# Substitutions in a minibinder against a CYTH domain-containing protein

The target is a CYTH domain-containing protein from Bacilli.

Target sequence: MSEHLEIEFKTLVSPQDFKRLIDHFAIQKTDFFTQTNHYFDTDDFQLKAQRMGLRIRVLADRGELTLKVPAPEGLLEINDPLSLETANHFIKRNHLPTEGAVAKKLQELGIEIASIHLIGSLKTARAEKQIPQGLLALDESWYNQQHDFELELEVTEAESGKQAFQTLMADLNIPITLAPNKIQRMMRTTAP

Starting binder sequence: DRKIDYDEAFRIVEEKQKNPKIREESLKELEKMKERGAGYSALEKAMDENPRLWFVKWVLRKR

All structures and binding effects described here are computed rather than measured.

## p.Trp54Met and p.Phe55Asn

Both substitutions lie in helix 4 of the starting binder, which serves as the parent. Trp54 rests against target Phe45, Lys48 and Met187, and Phe55 against target Asp44 and Phe45. The predicted consequence for complex formation is a loss, and the parent is kept. The mutant has no reliable bound model, but removing adjacent aromatic rings probably weakens the packing around target Phe45.

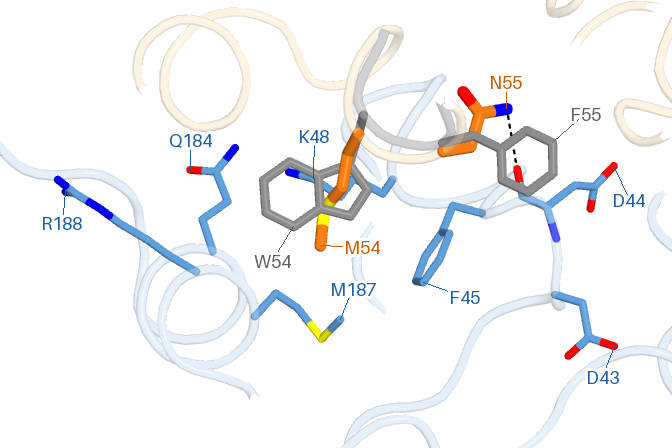
The p.Trp54Met and p.Phe55Asn sites, with old side chains in gray, new ones in orange and target residues, including Asp44, Phe45 and Met187, in blue. These views use one predicted model apiece and draw its polar contacts as dashes; the text follows the consensus of the predictions, so the two can differ.

## p.Ile22His and p.Lys62Trp

Binder Ile22, in helix 2, touches target Gln46, Ala49 and Gln50, while Lys62, in helix 4, meets target Pro192. Given these substitutions, the mutant is expected to fall far short of the parent in binding, and it is set aside. Its contacts are uncertain. A polar imidazole may suit the methyl group of target Ala49 less well than isoleucine does, and an indole may crowd target Pro192.

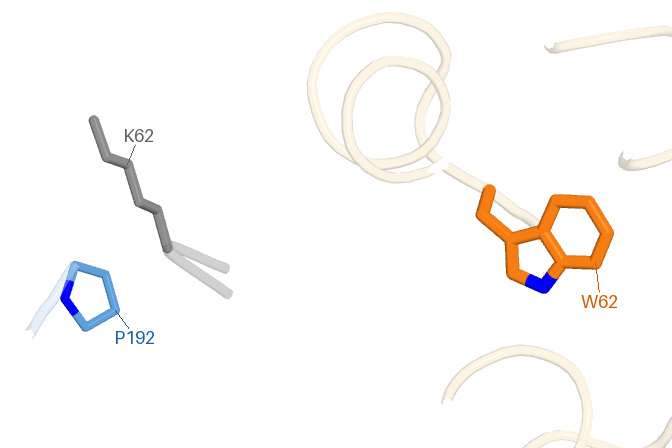
p.Lys62Trp beside target Pro192, with the mutant superimposed on the parent's pose.

## p.Ile22Lys and p.Asp48Leu

Binder Ile22 covers target Gln46, Ala49 and Gln50, and Asp48, in the binder's helix 3, forms a salt bridge with target Arg188. The mutant's predicted affinity appears far lower than the parent's, so neither substitution is retained. No dependable pose emerges. Leucine cannot form the salt bridge and lysine brings charge to a packing site, either of which could be responsible.

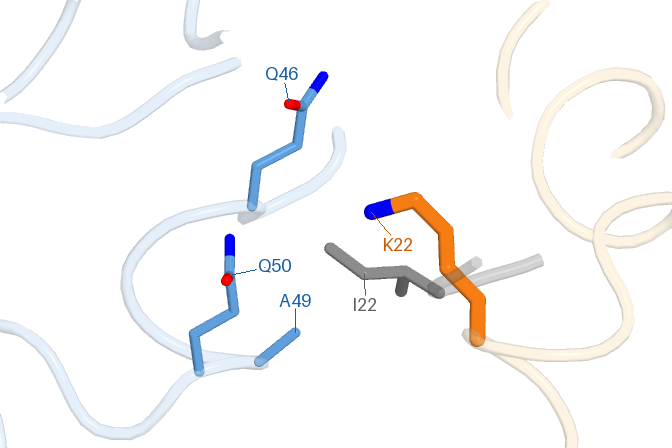
p.Ile22Lys overlaid on the parent's pose, near target Gln46, Ala49 and Gln50.

## p.Ile22Asn and p.Trp58Ile

Binder Ile22, beside target Ala49, changes together with Trp58 of helix 4, which lies across target Phe45, Met187 and Thr190. As a result, computed affinity decreases, and the parent stays. The new contacts cannot be assigned with confidence. Asparagine offers little nonpolar surface, and isoleucine is probably too short to span the patch that the indole covers.

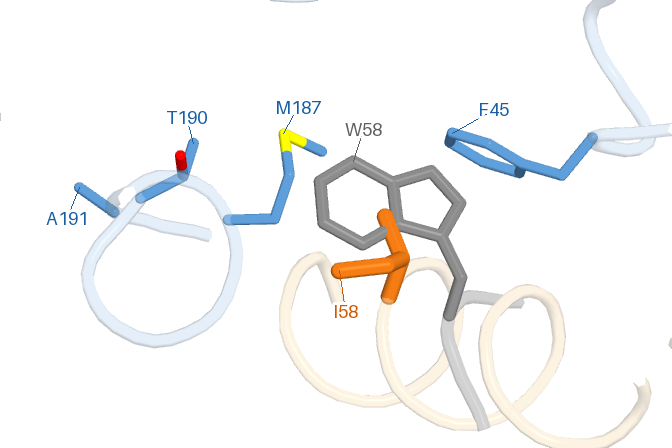
p.Trp58Ile with target Phe45, Met187, Thr190 and Ala191.

## p.Phe55Lys and p.Arg61Tyr

In the binder's helix 4, Phe55 contacts target Asp44 and Phe45, while Arg61 hydrogen-bonds to the backbone of target Thr190 and leans on target Pro192. Modelled binding after these substitutions is much weaker, and both are discarded. The mutant cannot be placed reliably. Plausible causes are the loss of ring packing and tyrosine's inability to mimic arginine's flexible reach toward the backbone.

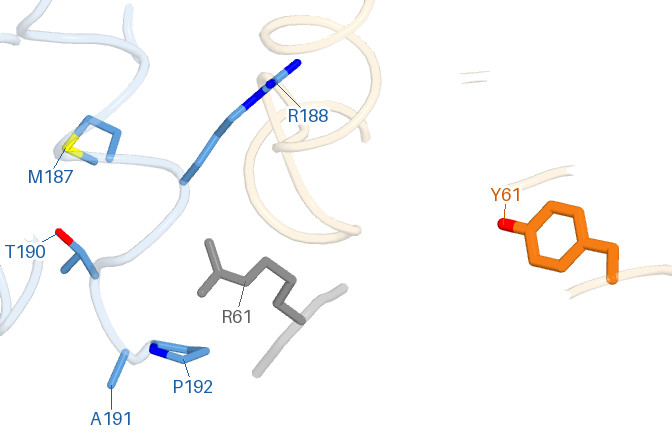
p.Arg61Tyr superimposed on the parent's pose, with target residues including Thr190 and Pro192.

## p.Ile22Glu and p.Trp54Gln

Binder Ile22 sits against target Gln46, Ala49 and Gln50, and binder Trp54 against target Phe45, Lys48 and Met187. The pair merits attention because it is predicted to impair binding, which leaves the parent in place. Although the bound arrangement is unresolved, both substitutions put polar groups at packing sites, where shedding water is likely to be costly.

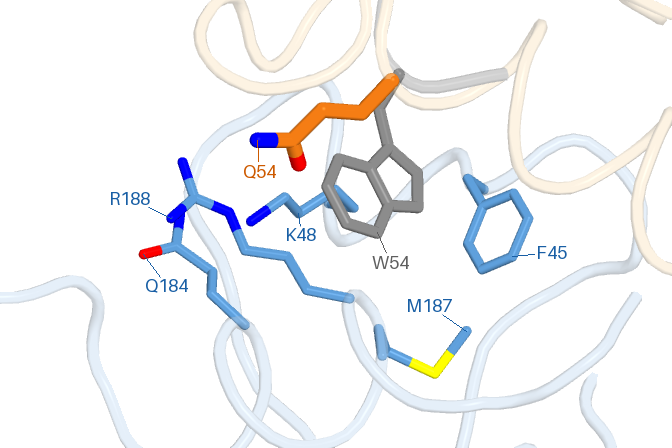
p.Trp54Gln laid over the parent's pose, with target residues including Phe45, Lys48 and Met187.

## p.Gln17Thr and p.Phe55Tyr

Gln17, in a binder loop, touches target Asp44 and hydrogen-bonds to its backbone, while binder Phe55 adjoins target Asp44 and Phe45. The computed effect on complex formation is a loss, and the mutant is dropped. Its model is too uncertain to supply contacts. Threonine may be too short for the hydrogen bond, or the tyrosine hydroxyl may fit poorly even though the ring is preserved.

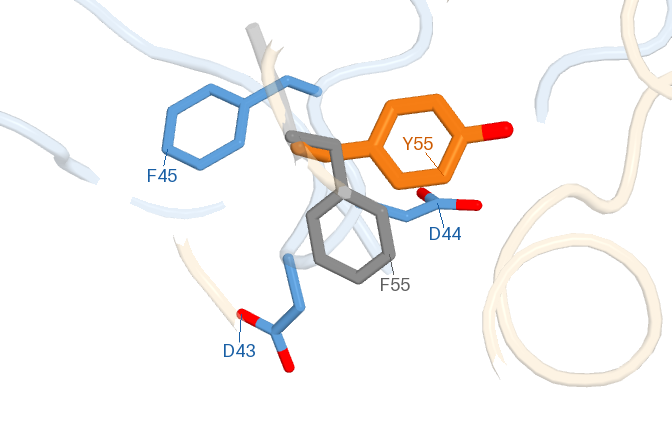
p.Phe55Tyr beside target Asp43, Asp44 and Phe45.

## p.Phe55His and p.Lys62Trp

Within the binder's helix 4, Phe55 meets target Asp44 and Phe45, and Lys62 meets target Pro192. With these substitutions, the mutant is expected to fall short of the parent in binding and is not pursued. It lacks a trustworthy pose. Histidine may be too small and polar to replace phenylalanine, but its effect cannot be separated from that of the added tryptophan.

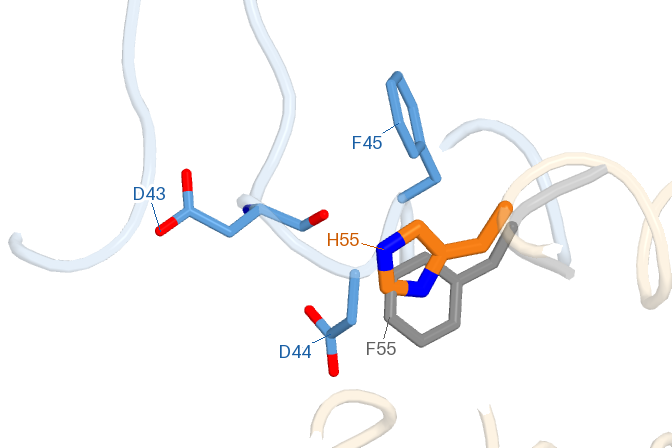
p.Phe55His next to target Asp43, Asp44 and Phe45.

## p.Arg52Leu and p.Trp58Val

Binder loop residue Arg52 touches target Ala49 and hydrogen-bonds to its backbone, and binder Trp58 covers target Phe45, Met187 and Thr190. Judging by the prediction, the mutant's affinity is far lower than that of the parent, which is retained. The new contacts are undetermined. Leucine has no side-chain donor and valine is much smaller than tryptophan, so both sites probably lose interactions.

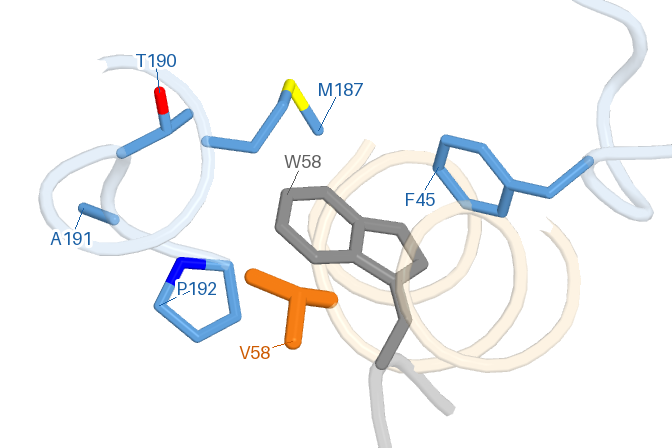
p.Trp58Val overlaid on the parent's pose, with target residues including Phe45, Met187 and Thr190.

## p.Glu31Arg and p.Asn50Ser

Binder Glu31 lies in helix 2 and Asn50 in the loop between helices 3 and 4, neither in steady contact with the target. As a result of the substitutions, predicted affinity increases greatly, and this mutant becomes the parent.

Neither new residue engages the target steadily. Binder Asp48 exchanges its salt bridge with target Arg188 for a hydrogen bond from its own backbone. Binder Glu49 loses its backbone hydrogen bond to target Arg51, and binder Pro51 no longer touches target Lys48. These shifts do not explain the gain, which may arise from a change in the binder's loop shape or charge balance.

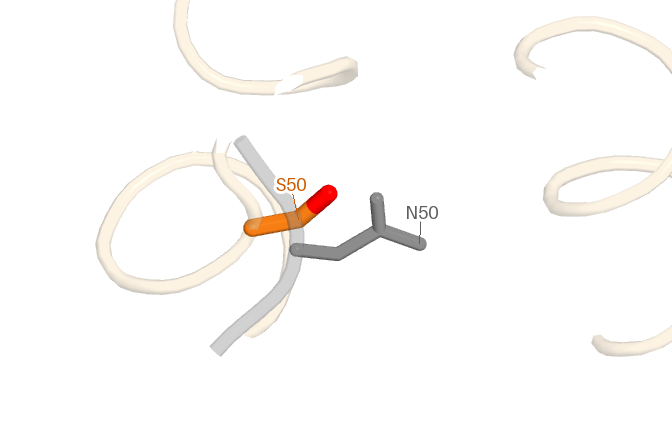
p.Asn50Ser, with no target residue close enough to be drawn.

## p.Phe10Leu and p.Met47Phe

Binder Phe10, in helix 1, and Met47, in helix 3, make no persistent target contact. Predicted binding after the substitutions is about the same, so the parent is unchanged. The replacements likewise stay off the interface. The fold presumably tolerates these hydrophobic exchanges, although opposing effects could also cancel.

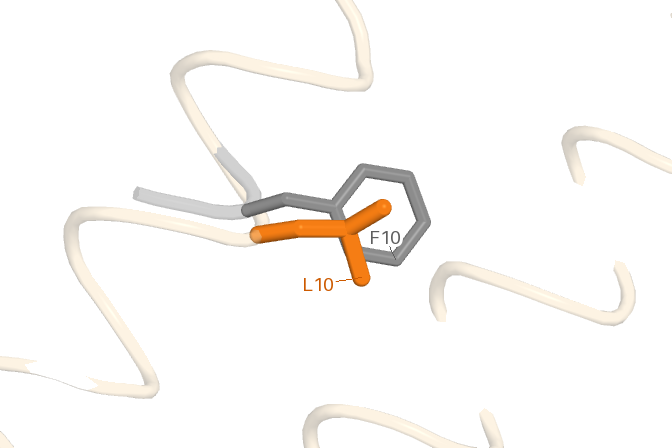
p.Phe10Leu, with no target residue within drawing distance.

## p.Met47Phe and p.Lys57Gly

Binder Met47 now changes alongside Lys57 of helix 4, which also has no stable partner on the target. Given these substitutions, the mutant is expected to surpass the parent in binding, and both are carried forward.

Neither new residue makes a lasting target contact, and binder Arg52 now lies near the like-charged target Arg51, so the contacts do not account for the improvement. Altered packing within the binder may present helix 4 more favorably. Because p.Met47Phe brings no gain alongside p.Phe10Leu, the glycine may matter, but it is not tested alone.

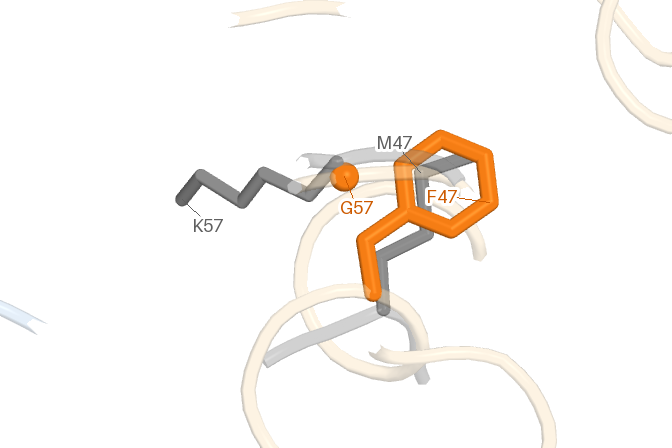
p.Met47Phe and p.Lys57Gly, with no target residue near enough to show.

## p.Phe55Asn and p.Trp58Phe

In the current parent, Phe55 touches target Asp44, and Trp58 spans target Phe45, Met187, Thr190 and Pro192. The pair is instructive because it is predicted to impair binding severely, and it is rejected.

Binder Asn55 still touches target Asp44, but Phe58 reaches only target Phe45. Binder Arg61 also leaves target Pro192, while binder Lys18 gains a salt bridge to target Asp43. The smaller ring apparently cannot link target Phe45 to the segment from Met187 to Pro192, though the asparagine may share responsibility for the loss.

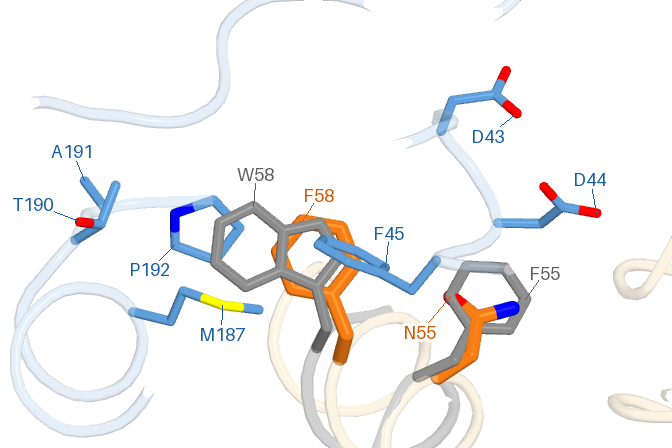
p.Trp58Phe and p.Phe55Asn, with target residues including Asp44, Phe45, Met187 and Pro192.

## p.Arg36Ala and p.Arg52Asp

Binder Arg36, in helix 2, has no steady target contact, while binder Arg52 lies close to target Arg51. The predicted consequence for complex formation is a large loss, and the parent stands.

No reliable pose is available. Reversing the charge might seem a way to turn repulsion into attraction, but aspartate is also much shorter and may alter the loop. Removing Arg36 could separately disturb the binder's fold.

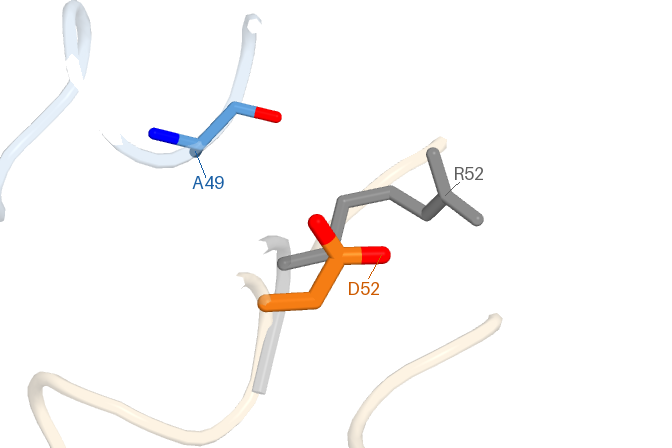
p.Arg52Asp beside target Ala49.

## p.Met33Leu and p.Trp58Arg

Binder Met33, in helix 2, makes no consistent target contact, whereas Trp58 rests on target Phe45, Met187, Thr190 and Pro192. Given these substitutions, the mutant is expected to roughly equal the parent in binding, and it is not adopted.

Leu33 stays off the interface. Arg58 gives up target Met187 and Thr190, but keeps target Phe45 and Pro192 and hydrogen-bonds to the backbone of target Ala191. Its length and flat guanidinium group may let it stand in for the indole, with the hydrogen bond offsetting lost packing.

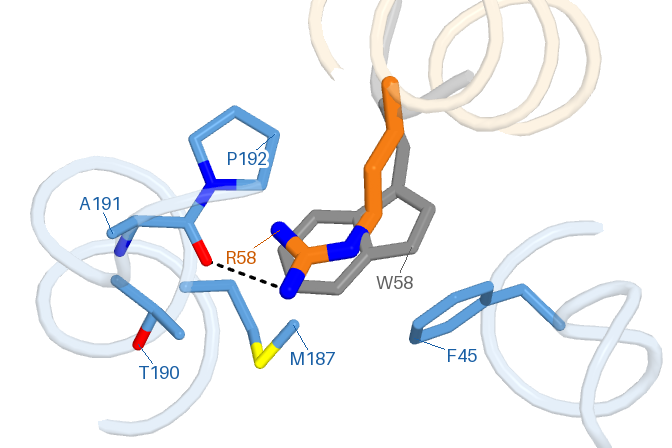
p.Trp58Arg, with target residues including Phe45, Ala191 and Pro192.

## p.Phe10Leu and p.Tyr40Pro

Neither binder Phe10, in helix 1, nor Tyr40, in helix 3, touches the target steadily. The mutant's computed affinity appears higher than the parent's, and both substitutions are kept.

The new residues form no persistent target contacts either, so the effect is probably indirect. Proline restricts the backbone and could help to position helix 3. The neutral result of p.Phe10Leu in another pairing and another parent does not establish which substitution helps here.

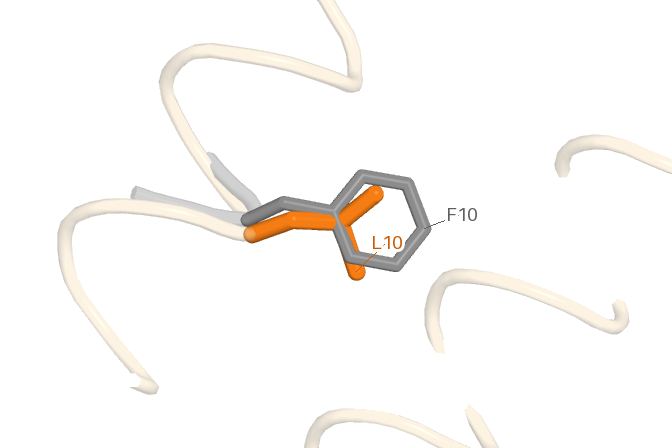
The p.Phe10Leu site, with no target residue close enough to appear.

## The best design and what the predictions favor

The best design carries p.Phe10Leu, p.Glu31Arg, p.Tyr40Pro, p.Met47Phe, p.Asn50Ser and p.Lys57Gly. It is predicted to bind far better than the starting binder, and its interface is modelled with confidence.

Final binder sequence: DRKIDYDEALRIVEEKQKNPKIREESLKELRKMKERGAGPSALEKAFDESPRLWFVGWVLRKR

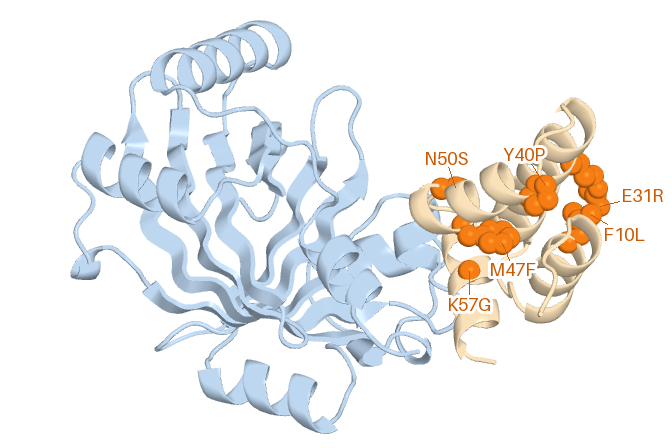
The final complex, with the target in pale blue, the binder in pale orange and side chains that differ from the start as orange spheres.

The predictions favor an aromatic face on the binder's helix 4, with Trp54, Phe55 and Trp58 gathered around target Phe45. Trp54 also reaches target Lys48, Gln184, Met187 and Arg188. Position 58 seems to need a side chain long enough to span target Phe45 and Pro192, as tryptophan and arginine both do. Binder Arg61 and Lys62 add packing against that proline.

Around this center, the favored binder keeps a nonpolar Ile22 against target Gln46, Ala49 and Gln50, with binder Pro51 and Arg52 also meeting target Ala49. Binder Gln17 and the Lys18 backbone hydrogen-bond to target Asp44, binder Asn19 does so to target Gln46, and binder Asp48 forms a salt bridge with target Arg188.

Since all substitutions come in pairs, preferences at single positions remain inferences. The predictions disfavor smaller or more polar residues at binder positions 54 and 55, shorter ones at 58, polar or charged ones at 22, and the tested replacements of Gln17, Asp48, Arg52, Arg61 and Lys62. They favor preserving the contact residues and varying the scaffold behind them, where every predicted gain here arises.